User: A target arginine, next door to an aspartate, lies where both helices and the connecting loop of my minibinder meet the UPF0301 protein Pfl01_5311.

Target: MKNVSPSYLKHHFLIAMPHMADPNFAHTLTYIVEHTANGAMGLVVNRPQELNLADILEQLRPDIDPPALCQHVPIFIGGPVQTDRGFVLHPAGKTFQATVELEGDLALSTSQDVLFAIADGVGPAKSVITLGYAGWEAGQLEAELADNAWLTCPYDADILFNTSSELRLEAAARHLGINLSLLTSQAGHA

Starting binder: REYYSRAFAMRRIQEFLPRRAERRARGEIPSEGYAFYDPDDPDDEEGREFWELIEDMLDEERRRQ

Here is the predicted structure of the unmutated complex.
């Protein structure tokens, strides 16, 4: 029997192993919002897209020009499910109309007022804004872990909010003392 | 084989997705664009229902239901 994690992975990162072939998850770092016997939900946090907050605001408030700073706030692909549905991960402290405080002084918001607050300079100091999410059916994530698809590490605010998106995957692996490039070379028969 | 990245696996969320597709087909949700919940819009029933599903997913006291 493989070394199986005895607990669920709420408030952890999933680190895609180098052999992950699914294009939705290859080379991704995923924050796990919830994981129970009934399944899991996560947000990919290292796939920025060409969209930025100004683009979102032009749709939500077409009569108001977005502040120029919004052009520098990237929007991320959070996963392949409901790819138009928005989520904002941010530090806890400010509460918006649809906010849930998670562990570790982290919050998740889904209401549009958080975007307006960011635009007005009164929002959370840091944020990761995603469209879409990842989902796992009952038992699915556990099976993928047993099949060595993922490494896991606890949530770390510096990885999420103080590391550029293209470096987050490597930073999470390094938090475990692991170099992902060496895992590819250590496979030996690929 | 690709790993499945399906709709959220909680039963209640999976029941939500077919109704969302029906609402989009009826023009109640834009065919393009972004959906952030607007609690001040009484017609944003889809946003409210989705948020309630998120709250239910995270509410440990409801695990027995």
């Amino acid at each position: 029997m493989k070394n199986v994690s005895p607990s669920y992975l709420k408030h952890h990162f999933l680190i895609a192993m180098p052999h992950m072939a699914d294009p939705n998850f290859a080379h991704t770092l995923t924050y796990i919002v919830e994981h129970t016997a009934n399944g899991a939900m996560g947000l990919v946090v290292n796939r920025p897209q060409e969209l930025n907050l100004a683009d979102i605001l032009e749709q939500l408030r077409p009569d108001i020009d977005p502040p120029a700073l919004c052009q520098h706030v990237p929007i991320f692909i959070g996963g392949p499910v409901q790819t138009d549905r928005g989520f904002v991960l941010h530090p806890a402290g400010k509460t918006f109309q649809a906010t849930v405080e998670l562990e570790g002084d982290l919050a998740l918001s889904t209401s549009q007022d958080v975007l307006f607050a960011i635009a007005d300079g009164v929002g959370p100091a840091k944020s990761v804004i995603t469209l879409g999410y990842a989902g796992w059916e009952a038992g699915q994530l556990e099976a993928e872990l047993a099949d060595n698809a993922w490494l896991t590490c606890p949530y770390d605010a510096d990885i999420l909010f103080n590391t550029s998106s293209e470096l987050r995957l490597e930073a999470a692996a390094r938090h475990l003392g692991i170099n992902l490039s060496l895992l590819t070379s250590q496979a030996g028969h690929a | 084989r690709e790993y499945y990245s399906r709709a959220f696996a909680m039963r209640r969320i999976q029941e939500f997705l077919p109704r969302r597709a029906e609402r989009r087909a009826r023009g109640e949700i834009p065919s393009e664009g972004y959906a952030f919940y607007d609690p001040d819009d009484p017609d944003d029933e889809e946003g409210r229902e989705f948020w309630e599903l998120i709250e239910d997913m995270l509410d440990e006291e409801r695990r027995r239901q």

How should I read the comparisons?

Expert: Every gain, loss or tie, like every structure, is a computed estimate rather than a measurement. Mutations are always in the binder, and each candidate is compared with the current lead, the best design so far.

User: What does L17A do?

Expert: L17, in the first helix, rests against target V81 and Q82. The candidate is predicted to bind far more tightly and becomes the current lead. Alanine only grazes those residues, while binder M10 reaches target E34 and binder Q14 hydrogen-bonds to the target backbone at N38 and W136. The smaller side chain probably lets the helix settle closer.

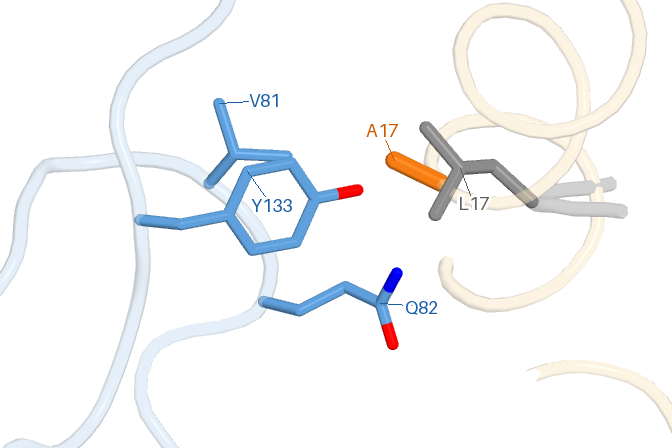
L17A beside target V81, Q82 and Y133, with the old side chain gray, the new one orange and target residues blue. The close-ups each come from a single predicted structure, whose polar contacts are dashed; the text counts only contacts that most of the models share.

User: And I54L?

Expert: I54, in the second helix, touches target M41. Leucine scores above isoleucine and is kept. It still meets M41, with small contact changes elsewhere, so its different branching may simply fit this hydrophobic patch better.

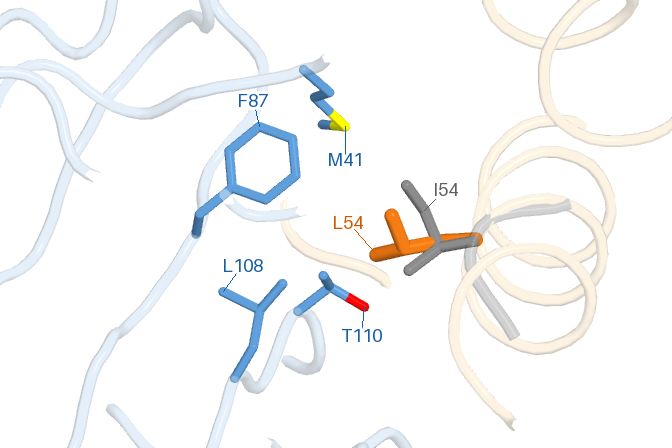
I54L among target M41, F87, L108 and T110.

User: What about A7E?

Expert: A7 just brushes target N38. The candidate scores level with the current lead, which stays. Glutamate makes fuller contact with N38, apparently to little benefit.

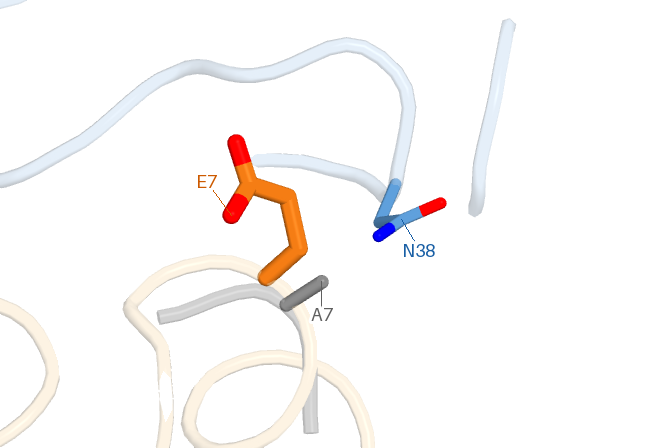
A7E beside target N38.

User: How does L58R fare?

Expert: L58, in the second helix, lies against target V33, E34 and V100. Predicted binding is far weaker, so leucine stays. Arginine retains only V100, and binder M10 loses target N38. A charge is probably costly between these valines.

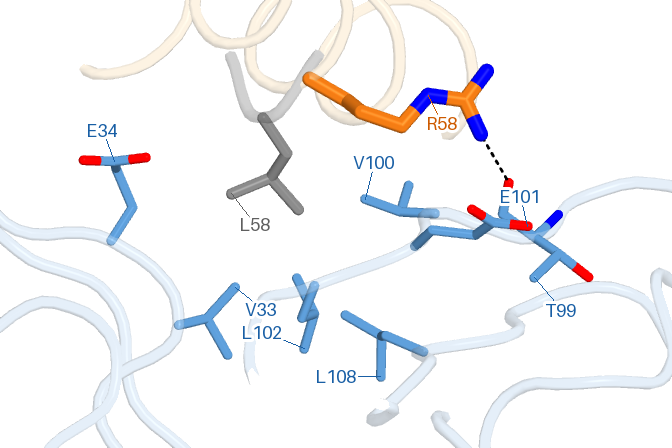
L58R near target V33, E34, V100 and L102.

User: What about D38N with L58Y?

Expert: D38, in the loop, touches target Q112, and L58 occupies that valine patch. The pair scores below the current lead and is dropped. Asparagine keeps the Q112 contact. Tyrosine touches target K10, V33, V100 and L102 and hydrogen-bonds to V33's backbone, but binder P39 and M57 lose target S111 and M41, respectively. The ring may crowd the interface, though either mutation could be responsible.

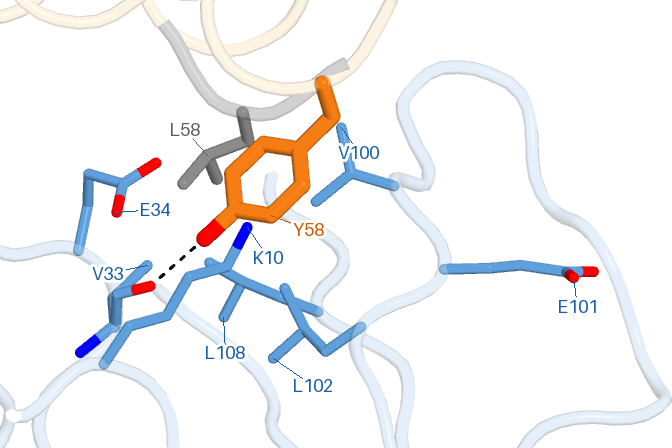
L58Y near target K10, V33, V100 and L102.

User: And F8E with E46D?

Expert: F8 has no lasting target contact, while E46, in the second helix, forms a salt bridge with target R85. This candidate is predicted to bind more tightly, and both mutations carry forward. E8 also lacks a steady partner, D46 keeps the bridge, and binder A35 loses its contact with R85. A shorter acid or a more polar surface might help, but their effects cannot be separated.

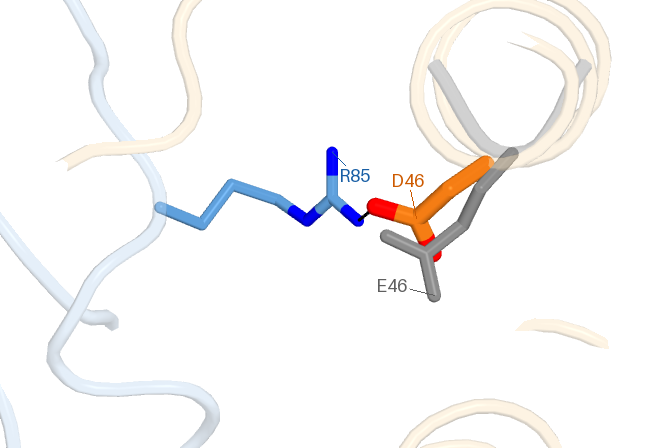
E46D beside target R85.

User: What does R6K do?

Expert: R6, in the first helix, bridges to target E34, touches target T36 and sits near the target's positive K10. Predicted binding is essentially unchanged, so arginine stays. Lysine preserves both the bridge and the nearby like charge, which may explain the tie.

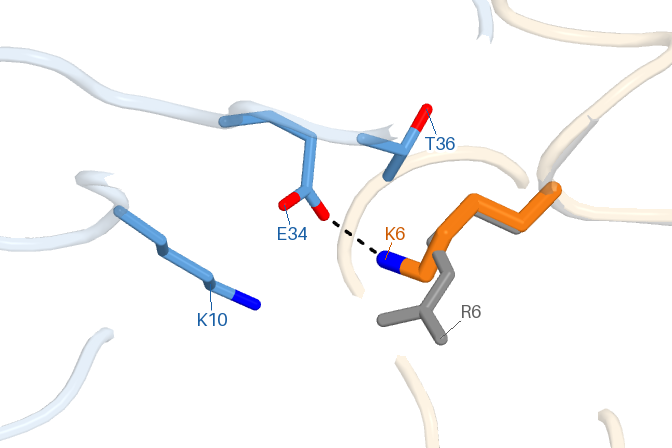
R6K near target K10, E34 and T36.

User: How about R11N with E55F?

Expert: R11 only skims target N38, as E55 does target V100. The pair scores about even with the current lead and is not adopted. N11 still skims N38 and F55 finds no steady partner, suggesting that both positions are peripheral.

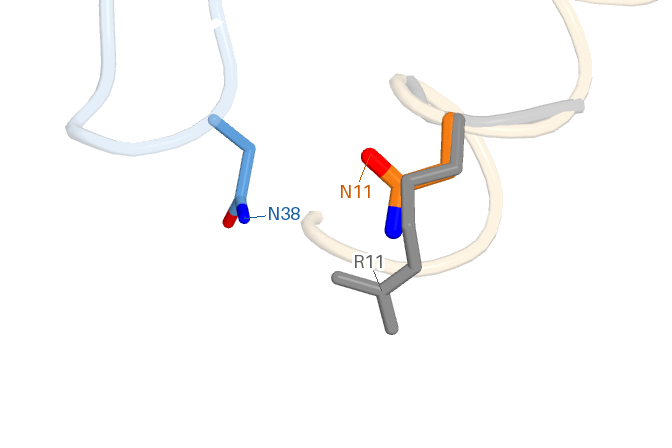
R11N beside target N38.

User: And R20W with D38Y?

Expert: R20, in the first helix, touches target Q82 and bridges to target D84, close to R85. Binder D38 rests on target Q112. The candidate scores far below the current lead and is set aside. Tryptophan touches target V81 and Q82 and hydrogen-bonds to D84, while tyrosine keeps Q112. However, the binder shifts, and its R24 also loses a bridge to D84. Losing both bridges is a plausible cause, though D38Y may contribute.

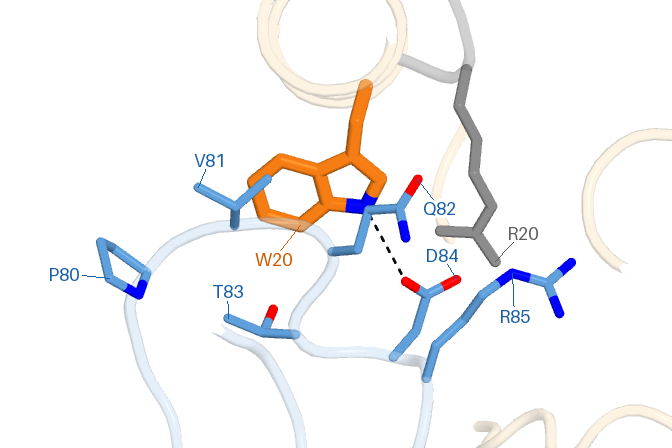
R20W near target V81, Q82, D84 and R85.

User: What happens with R6P?

Expert: R6 contacts target E34 and T36. Proline makes no appreciable difference to predicted binding, and the current lead stands. P6 has no steady target contact, but binder R63 now bridges to E34, perhaps compensating. Proline may also be tolerable this early in a helix.

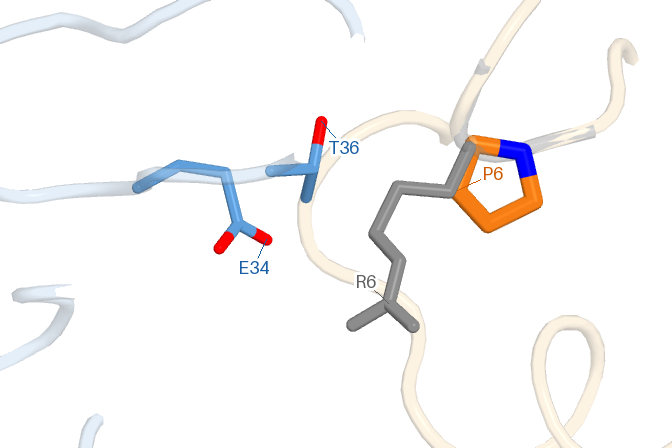
R6P near target E34 and T36.

User: And L54P?

Expert: L54 sits against target M41. The candidate is predicted to bind far more weakly and is discarded. No reliable bound arrangement emerges. Proline lacks the backbone hydrogen a helix needs, so it probably distorts this central stretch of the second helix.

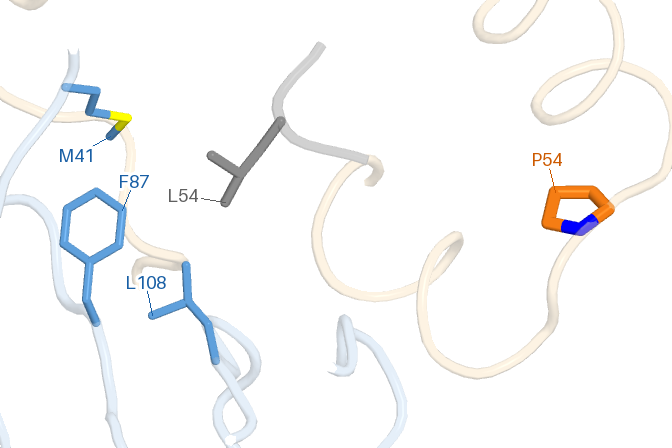
L54P laid onto the earlier design's pose, near target M41, F87 and L108.

User: What about D46N?

Expert: D46 pairs with target R85. Asparagine scores below aspartate, which stays. A hydrogen bond to R85 replaces the salt bridge. Since the two side chains are similar in size, the charge probably matters.

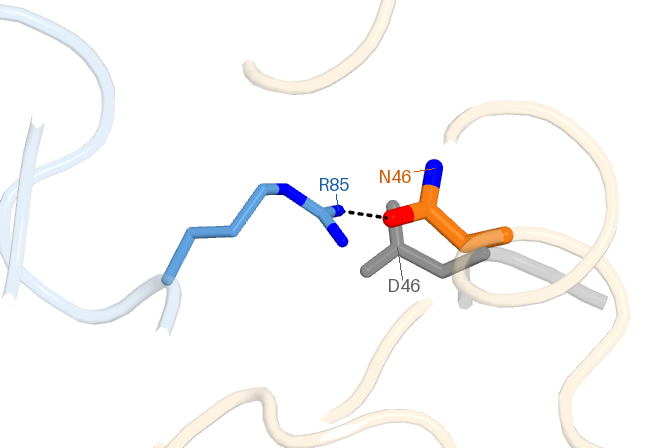
D46N beside target R85.

User: How does A35V with F36R fare?

Expert: In the loop, A35 makes backbone hydrogen bonds with target D84 and G86. F36 nestles among target I56, G86, Q112, L115, I129 and L131. The pair scores far below the current lead and is not kept. Its placement on the target is uncertain. Burying arginine in a largely hydrophobic pocket is probably unfavorable, and valine could also disturb the backbone pairing.

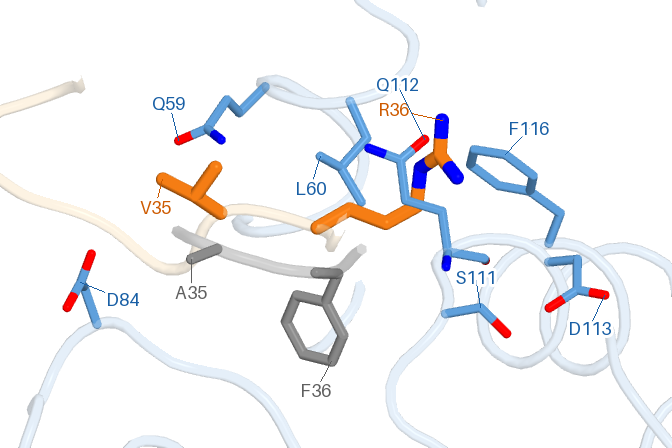
F36R and A35V laid onto the earlier design's pose, near target Q59, D84, Q112 and F116.

User: And R24K?

Expert: R24, in the first helix, forms a salt bridge with target D84. The candidate roughly ties the current lead, so arginine remains. Lysine makes the same bridge, suggesting that either positive side chain serves.

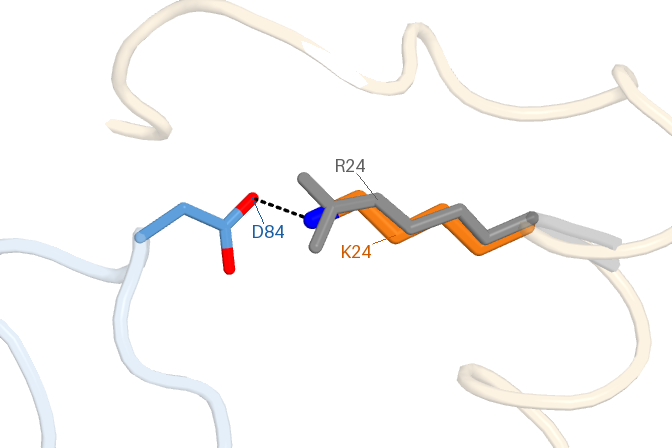
R24K beside target D84.

User: What about I13T with R20D?

Expert: I13 lightly touches target Y133, while R20 contacts target Q82 and D84. This pair is predicted to bind much more weakly and is dropped. There is no dependable pose to inspect. Aspartate would probably repel D84, although I13T's share is unknown.

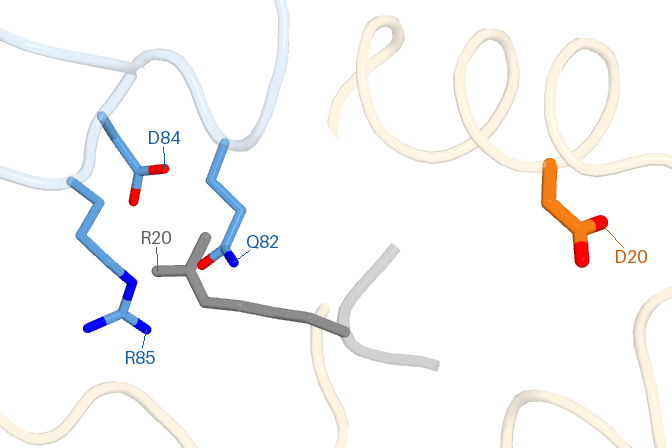
R20D laid onto the earlier design's pose, near target Q82, D84 and R85.

User: Which design comes out best, and what does this target want?

Expert: The best carries F8E, L17A, E46D and I54L. It is predicted to bind far more tightly than the start, with a confidently modelled interface.

Final binder: REYYSRAEAMRRIQEFAPRRAERRARGEIPSEGYAFYDPDDPDDEDGREFWELLEDMLDEERRRQ

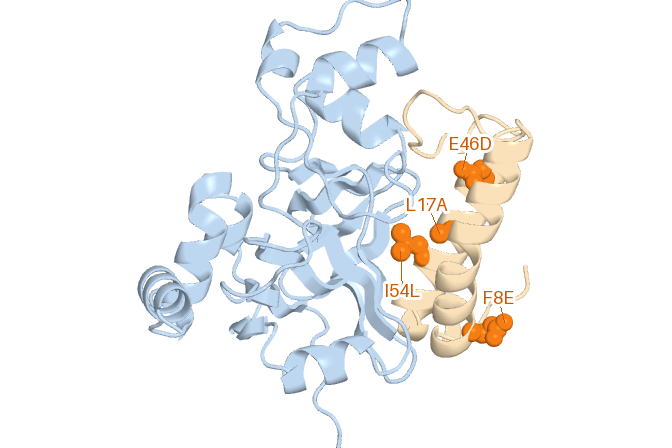
The final complex, with the target pale blue, the binder pale orange and side chains that differ from the start as orange spheres.

The predictions favor a binder loop that pairs its backbone with the target through A35 and Y37, while aromatic Y34 and F36 cover hydrophobic surface. In the second helix, aromatic F50 and W51 make broad contacts but are never varied. Leucine does best among the residues tried at 54, against target M41, and at 58, against the target's valines.

They also favor a small side chain at binder position 17 and complementary charges around the target's aspartate and arginine: positive residues at 20 and 24 facing D84, and an acid at 46 facing R85. Binder positions 6, 7, 11 and 55 look tolerant.

The predictions argue against arginine at 58, proline at 54 and neutralizing 46. On the less direct evidence of paired mutations, they also disfavor a charge at 36, tyrosine at 58, and tryptophan or aspartate at 20.